A binder for this site has to cover nonpolar and aromatic side chains while also satisfying the polar groups around them, including an exposed strand edge and a lysine-rich stretch near the N-terminus. The target is a DEAD/DEAH-box family DNA/RNA helicase from Bacillales, possibly just one domain of it. All structures and binding effects described here come from computation, and none has been measured in the laboratory.

Target sequence: MYGYKTKYNTCPIFVTYHKHDEVESSINYGDEFLSSSIFKWYTRSNRTLRSEEVKKIIAAVENDINIHIFVKKDDDEGGDFYYLGEANPDQASVEQTLMQGKDNKEVPVVCMDIILKAPVEQKLYHYIKASI

The starting design is a 70-residue minibinder: NRVKREILRRYRPLLDHIADMLAENPNQKEARLHPTEEADPDIDRRIRITVDADGNYTAEVFLEPVPPRQ

Predicted structure:
């Protein structure tokens, strides 16, 4: 699993929706669909609103950065990611918060709603969300 | 084929970036992408990206009829 990276005016974000190989990571925060057009997403650990990585993503439209969302239902699907298309961050949704680390320490993360330019097709949306 | 080349051209900057990410990943050197935007409802498009030991990548497009959904 790659996570995400901003380069070449693109930011592909790869998410495994049902994380089971790192149970504590799944418990600490959960990237999830709020609707077929809205994907709530968390940065990797130790990120704040001042992190350059985060600022680039928050200002993706202003920086001419195309965000691309790729979602795999779970690790049992091998390397198959569904490309959900281009998306933009909802800047009003941006919040710095904490997630629980493995040593009982909370670490800073940023979450935001990612708005897909086109909604996920309903059968695929429900397939991805369905429990293992 | 002309359709496959157009798909690869359309996604080239993204594929270059994904290939770099795969090259950096010690545990995963292949990804299969299922483009869903603007898809022909009768054709399933897949792009397979593979990175070799030298860091070079290949990308292949597969066009398959959409099977009936269950």
């Amino acid at each position: 699993m790659y996570g995400y990276k901003t380069k070449y005016n693109t930011c592909p974000i790869f998410v495994t929706y049902h994380k089971h190989d790192e149970v504590e990571s799944s418990i600490n925060y959960g990237d999830e669909f709020l609707s077929s057009s809205i994907f709530k997403w968390y940065t990797r650990s130790n990120r704040t609103l001042r992190s350059e990585e985060v600022k680039k993503i928050i200002a993706a439209v202003e920086n001419d950065i195309n965000i691309h969302i790729f979602v795999k239902k779970d690790d049992d699907e091998g390397g198959d990611f569904y490309y959900l298309g281009e998306a933009n961050p909802d800047q009003a949704s941006v919040e710095q918060t904490l997630m629980q680390g493995k040593d009982n320490k909370e670490v800073p993360v940023v979450c935001m709603d990612i708005i897909l330019k086109a909604p996920v097709e309903q059968k695929l949306y429900h397939y991805i969300k369905a429990s293992i | 084929n002309r359709v496959k080349r157009e798909i690869l051209r359309r996604y080239r900057p993204l594929l270059d970036h994904i290939a770099d990410m795969l090259a950096e990943n010690p545990n995963q050197k292949e990804a299969r992408l299922h483009p869903t935007e603007e898809a022909d409802p009768d054709i399933d498009r897949r792009i397979r990206i593979t990175v070799d030991a030298d860091g070079n990548y290949t990308a292949e497009v597969f066009l398959e009829p959409v099977p009936p959904r269950q």

The binder's first helix lays L14, I18 and M21 across a patch formed by target P12, F14, H68 and F70, while its H17, D20 and E24 make polar contacts along target K5 to T10. Its first strand, around R32 to H34, pairs backbone to backbone with target G79, F81 and Y83. Each variant is compared with the parent, meaning the best design so far.

L14Q is predicted to weaken binding. The binder's leucine rests against target P12, H68 and F70, and with glutamine there the complex has no reliable pose. The likely cost is placing an amide against a largely nonpolar surface that cannot replace the water it gives up.

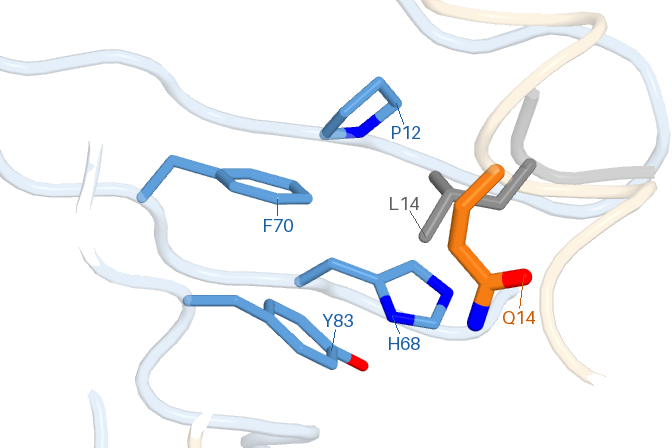
L14Q laid onto the parent's pose near target P12, H68, F70 and Y83, with the old side chain gray, the new one orange and target residues blue. These views use one predicted model apiece and draw its polar contacts as dashes; the text counts only contacts that most of the models share.

With L14A+E24K, predicted affinity hardly moves. Alanine keeps target F70 but no longer reaches P12 or H68, and the lysine gives up the salt bridge that binder E24 made with target K5. Binder H17 shifts toward target F14, and binder A31 and L33 pick up target G79 and F81, which may offset the losses. The parent is kept.

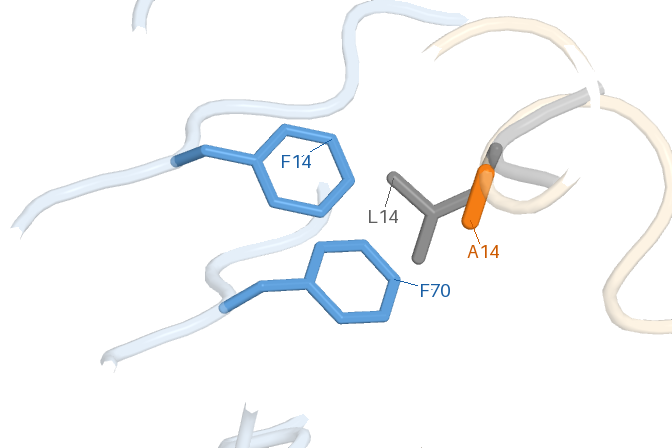
L14A with target F14 and F70, the old binder laid onto the new pose.

Y11F+R69E also leaves predicted binding about where it was. Phenylalanine sits against target Y83 just as tyrosine did, suggesting that the ring is enough for this contact. At binder position 69, in a loop near the C-terminus, glutamate drops the arginine's contact with target K123 and forms no lasting salt bridge despite its opposite charge.

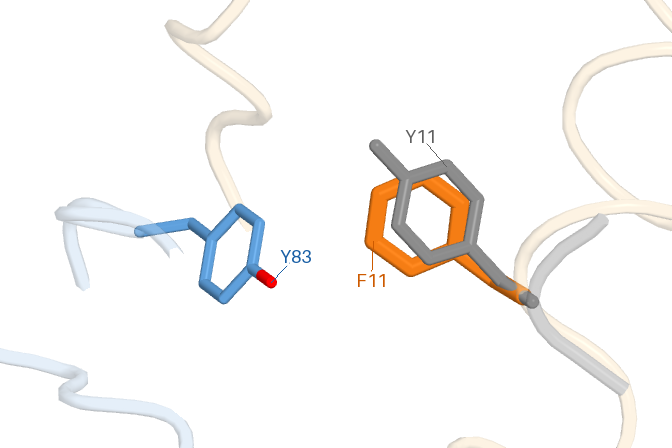
Y11F beside target Y83.

D16R is predicted to strengthen binding. The aspartate on the binder helix only grazes target Y8, whereas arginine both lies against that tyrosine and hydrogen-bonds to it. Its length and flat guanidinium group plausibly suit an aromatic residue at the rim of the site. Binder I18 also gains contact with target P12, and this variant becomes the parent.

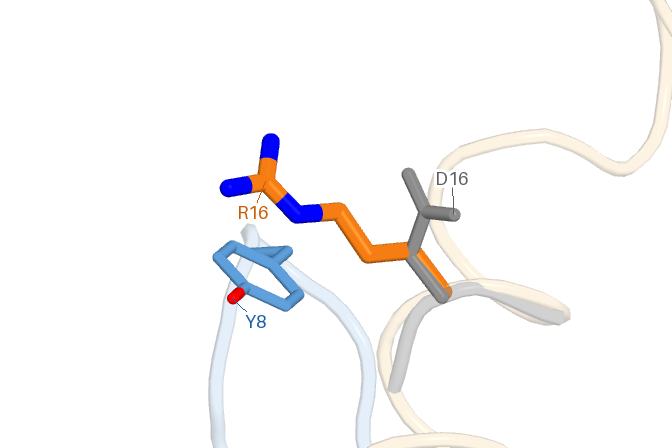
D16R beside target Y8.

H17N+R69L makes no appreciable difference to predicted affinity. Asparagine keeps the histidine's hydrogen bonds to target T10 and the K7 backbone, adds bonds to the backbone of K5 and T10, and loses contact with T6. Leucine removes a positive charge near target K123 and touches both K123 and L124. Meanwhile binder T36 loses its backbone pairing with target Y83, so gains and losses may cancel. Neither mutation is carried forward here.

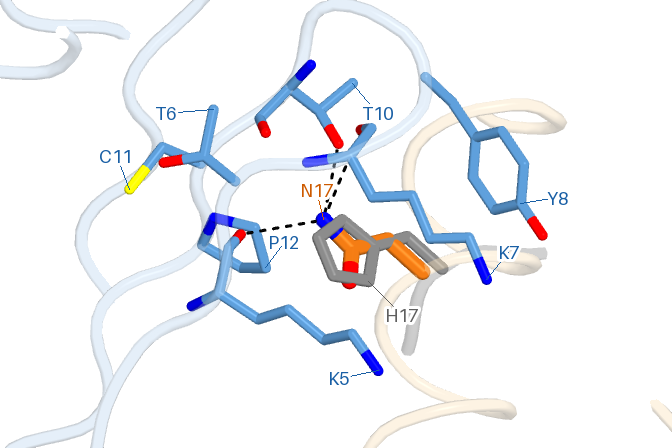
H17N among target K5, T6, K7, Y8, T10, C11 and P12.

Predicted affinity falls sharply with L14M. Methionine still meets target H68 and F70, but trades P12 for Y83. A longer, more flexible chain may fit this spot poorly, although the change in contacts is too modest to explain so large a drop, particularly when alanine also lost P12.

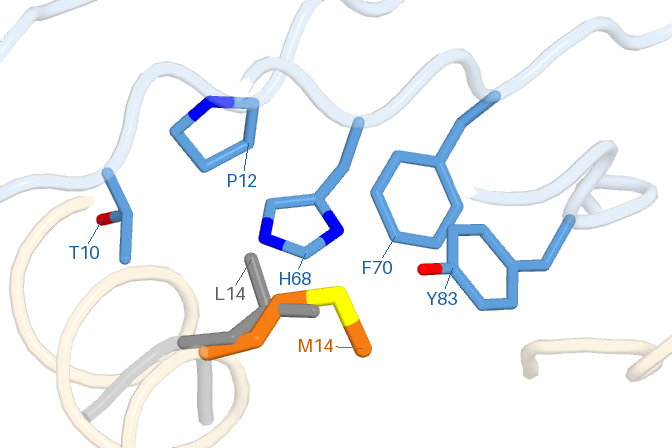
L14M with target T10, P12, H68, F70 and Y83.

L14I+L22K is predicted to weaken binding severely, and the binder can no longer be placed with confidence. Isoleucine moves the branch point next to the helix backbone at the position facing target P12, H68 and F70. Lysine puts a charge where binder L22 touched target M1. Either could be disruptive, and this variant cannot separate them.

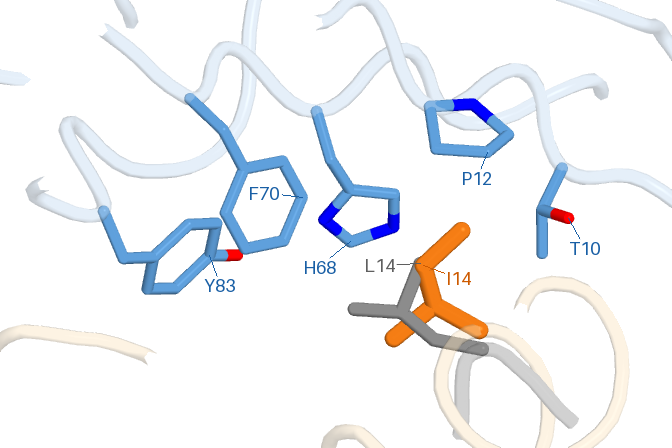
L14I with target T10, P12, H68, F70 and Y83.

D20N+L22P brings a large fall in predicted affinity, again without a trustworthy pose. Asparagine lacks the charge behind binder D20's salt bridge to target K7, and proline replaces the leucine next to target M1. Since proline has no backbone NH, it could also distort the binding helix, but the share due to each mutation is unknown.

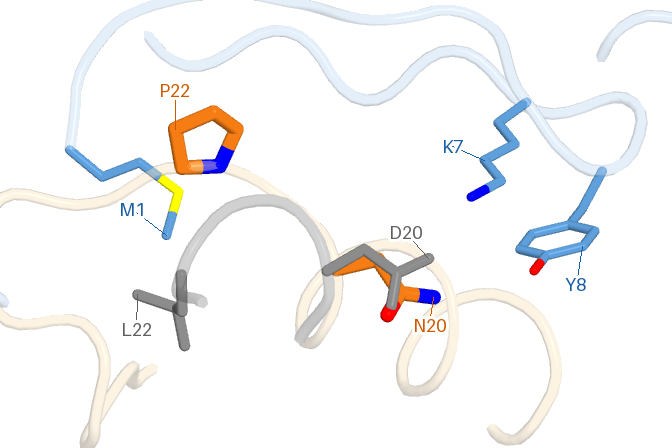
D20N+L22P with target M1, K7 and Y8.

For P13F, predicted binding is essentially unchanged. This proline in the binder helix only brushes target Y8 and T10, and phenylalanine does no more than brush Y8. The added ring apparently finds little surface to bury, and the parent stays as it is.

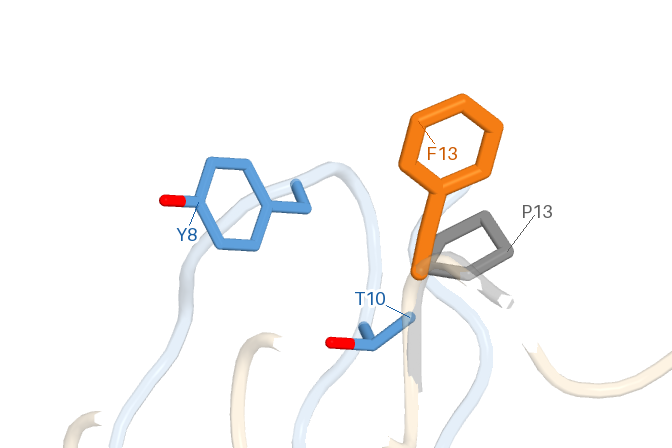
P13F near target Y8 and T10.

L14N is predicted to weaken binding greatly. The leucine's contacts with target P12, H68 and F70 give way to a complex with no well-defined arrangement. Asparagine is close to leucine in size, so its polarity is the likelier problem, as with glutamine, and its low helix propensity may add to that.

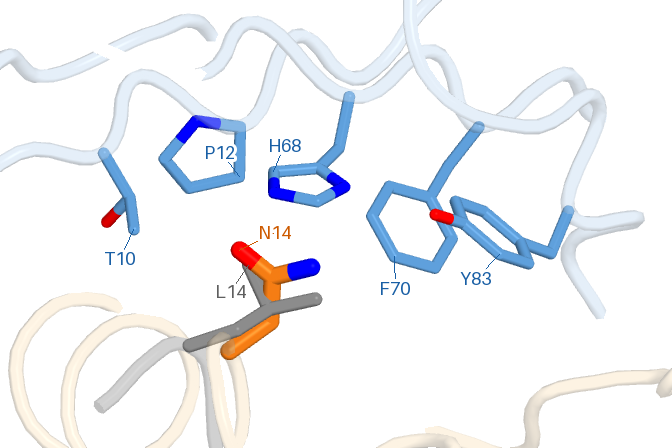
L14N with target T10, P12, H68, F70 and Y83.

L33I holds predicted affinity about level. Both side chains reach from the binder strand to target F70, and β-branched residues generally sit comfortably in strands. Nearby packing shifts, with binder L14 gaining target Y83 and binder I18 losing target P12, but there is no net benefit and leucine stays.

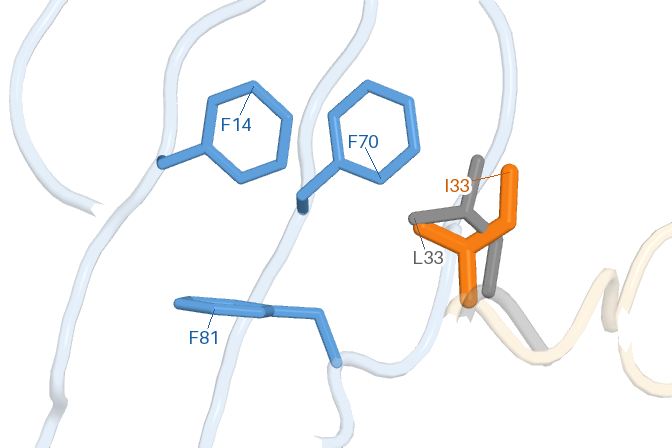
L33I with target F14, F70 and F81.

With L33H, predicted affinity drops steeply, and no dependable binding mode emerges. Histidine brings polar ring nitrogens to the place where the binder's leucine met target F70. They probably lack hydrogen-bond partners among the surrounding target phenylalanines.

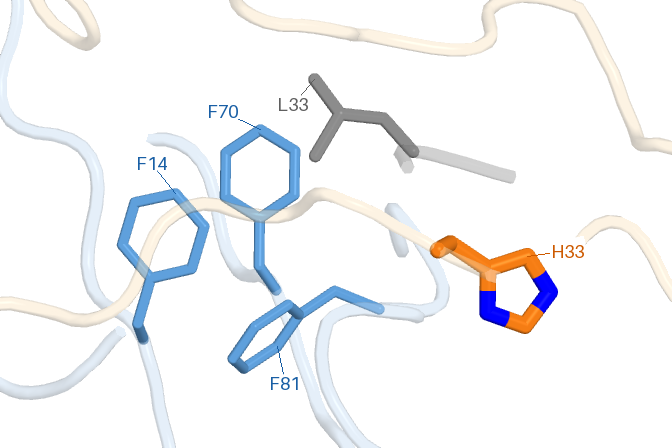
L33H laid onto the parent's pose, with target F14, F70 and F81.

L33Y is predicted to weaken binding too, though less drastically. Tyrosine extends the leucine's contact with target F70 to F14 and F81. However, binder R32 loses its backbone hydrogen bond to target G79, and binder I18 and H34 lose contact with target P12 and F81, respectively. The larger ring seems to gain its own contacts by displacing its neighbours.

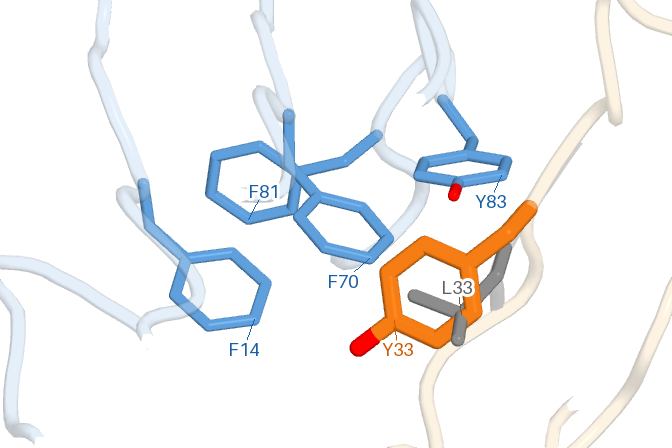
L33Y with target F14, F70, F81 and Y83.

Predicted affinity rises with H17N+R32E. Asparagine again hydrogen-bonds to the backbone of target K5, K7 and T10, and binder D20 and M21 gain packing against target Y8 and K5, respectively. On the binder strand, glutamate preserves the backbone pairing with target G79 and F81 but replaces a salt bridge to D80 with a nearby like charge, which on its face is unfavourable. H17N brought no gain alongside R69L, and neither mutation is tested alone, so the credit belongs to the pair. Both enter the new parent.

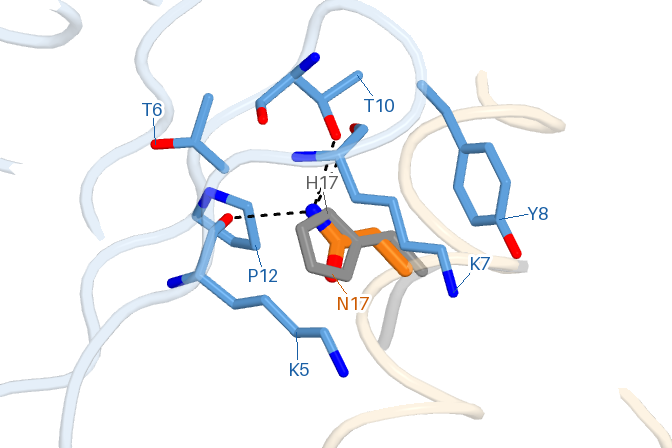
H17N among target K5, T6, K7, Y8, T10 and P12.

L14Q+D20W is predicted to weaken binding heavily, leaving the binder's position uncertain. Glutamine again faces target P12, H68 and F70, while tryptophan replaces the aspartate that bonded to target K7 and Y8. L14Q was unfavourable by itself in an earlier parent, so the loss cannot be pinned on the tryptophan.

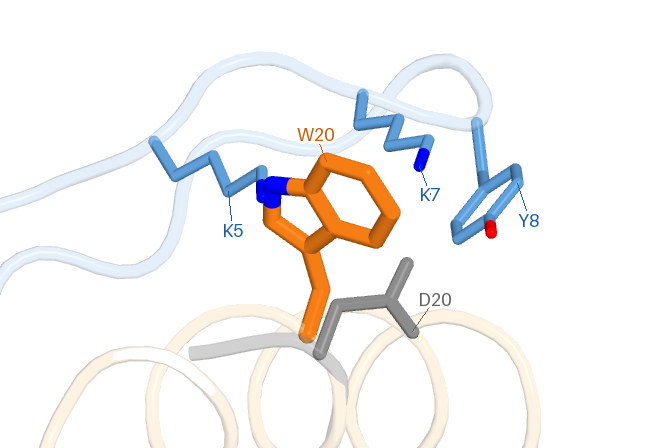
D20W laid onto the parent's pose, with target K5, K7 and Y8.

For L14I+I18V, predicted affinity falls. Isoleucine at binder position 14 keeps target H68 and F70 but loses P12. The shorter valine at position 18 keeps target F14 and touches M1, but lets go of P12 and F70. Together these conservative changes appear to loosen the packing at the centre of the helix face.

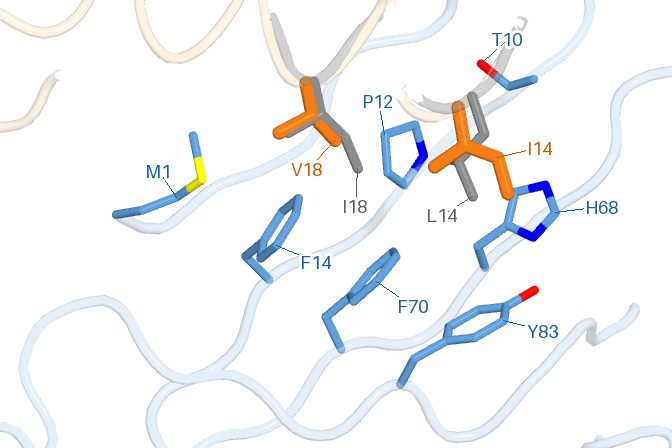
L14I+I18V with target M1, T10, P12, F14, H68, F70 and Y83.

P35L is predicted to strengthen binding. The proline at the end of the binder strand makes only glancing contact with target Y83, whereas leucine packs against it. The gain probably comes from covering more of that aromatic side chain, and freeing the strand from proline's backbone constraint may help. The mutation is kept.

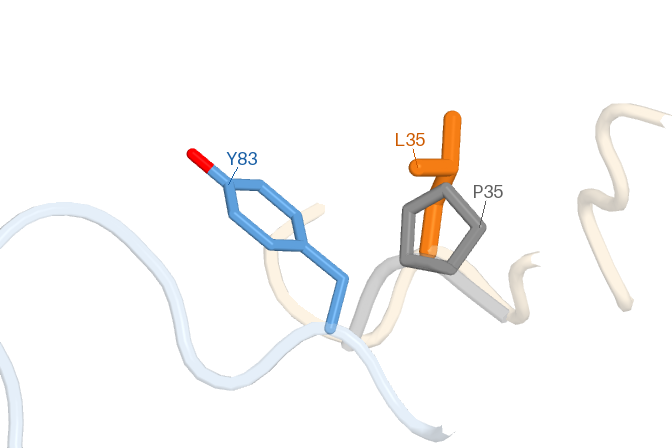
P35L beside target Y83.

The best design overall is D16R+H17N+R32E+P35L, with a confidently modelled interface and a predicted affinity far above that of the starting design.

Final sequence: NRVKREILRRYRPLLRNIADMLAENPNQKEAELHLTEEADPDIDRRIRITVDADGNYTAEVFLEPVPPRQ

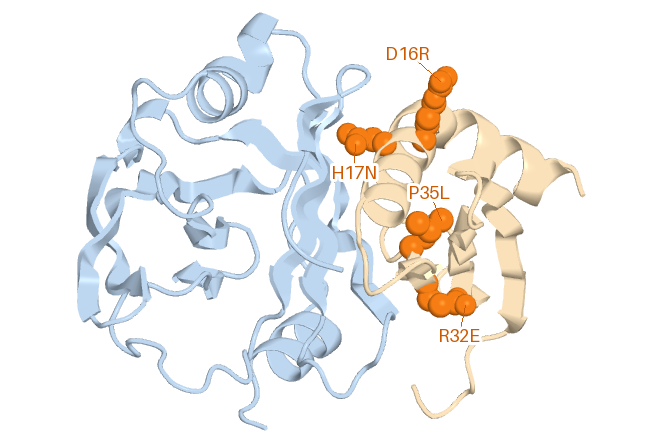
The final complex, with the target pale blue, the binder pale orange and the side chains that differ from the start as orange spheres.

The predictions favor a closely fitted aliphatic core over target P12, F14, H68 and F70, supplied by binder L14, I18 and L33. At position 14 they favor leucine. Alanine is tolerated in one combination, but glutamine, asparagine, methionine and both isoleucine-containing variants lower predicted affinity. Position 33 takes leucine or isoleucine, with histidine and tyrosine best avoided. Positions 18, 20 and 22 change only in unfavourable pairs, so keeping I18, D20 and L22 is the cautious choice, as is keeping proline out of position 22.

Around that core, the predictions favor side chains that reach the target's tyrosines: arginine at binder position 16 for Y8, and leucine at 35 for Y83, which also accepts either tyrosine or phenylalanine at 11. Binder N17, bonded to the backbone of the target's N-terminal segment, is favored in combination with E32, and the binder strand keeps its backbone pairing with target G79, F81 and Y83. The salt bridges from binder positions 24 and 32 appear dispensable in the combinations tried, and the changes at 13 and 69 offer no predicted gain.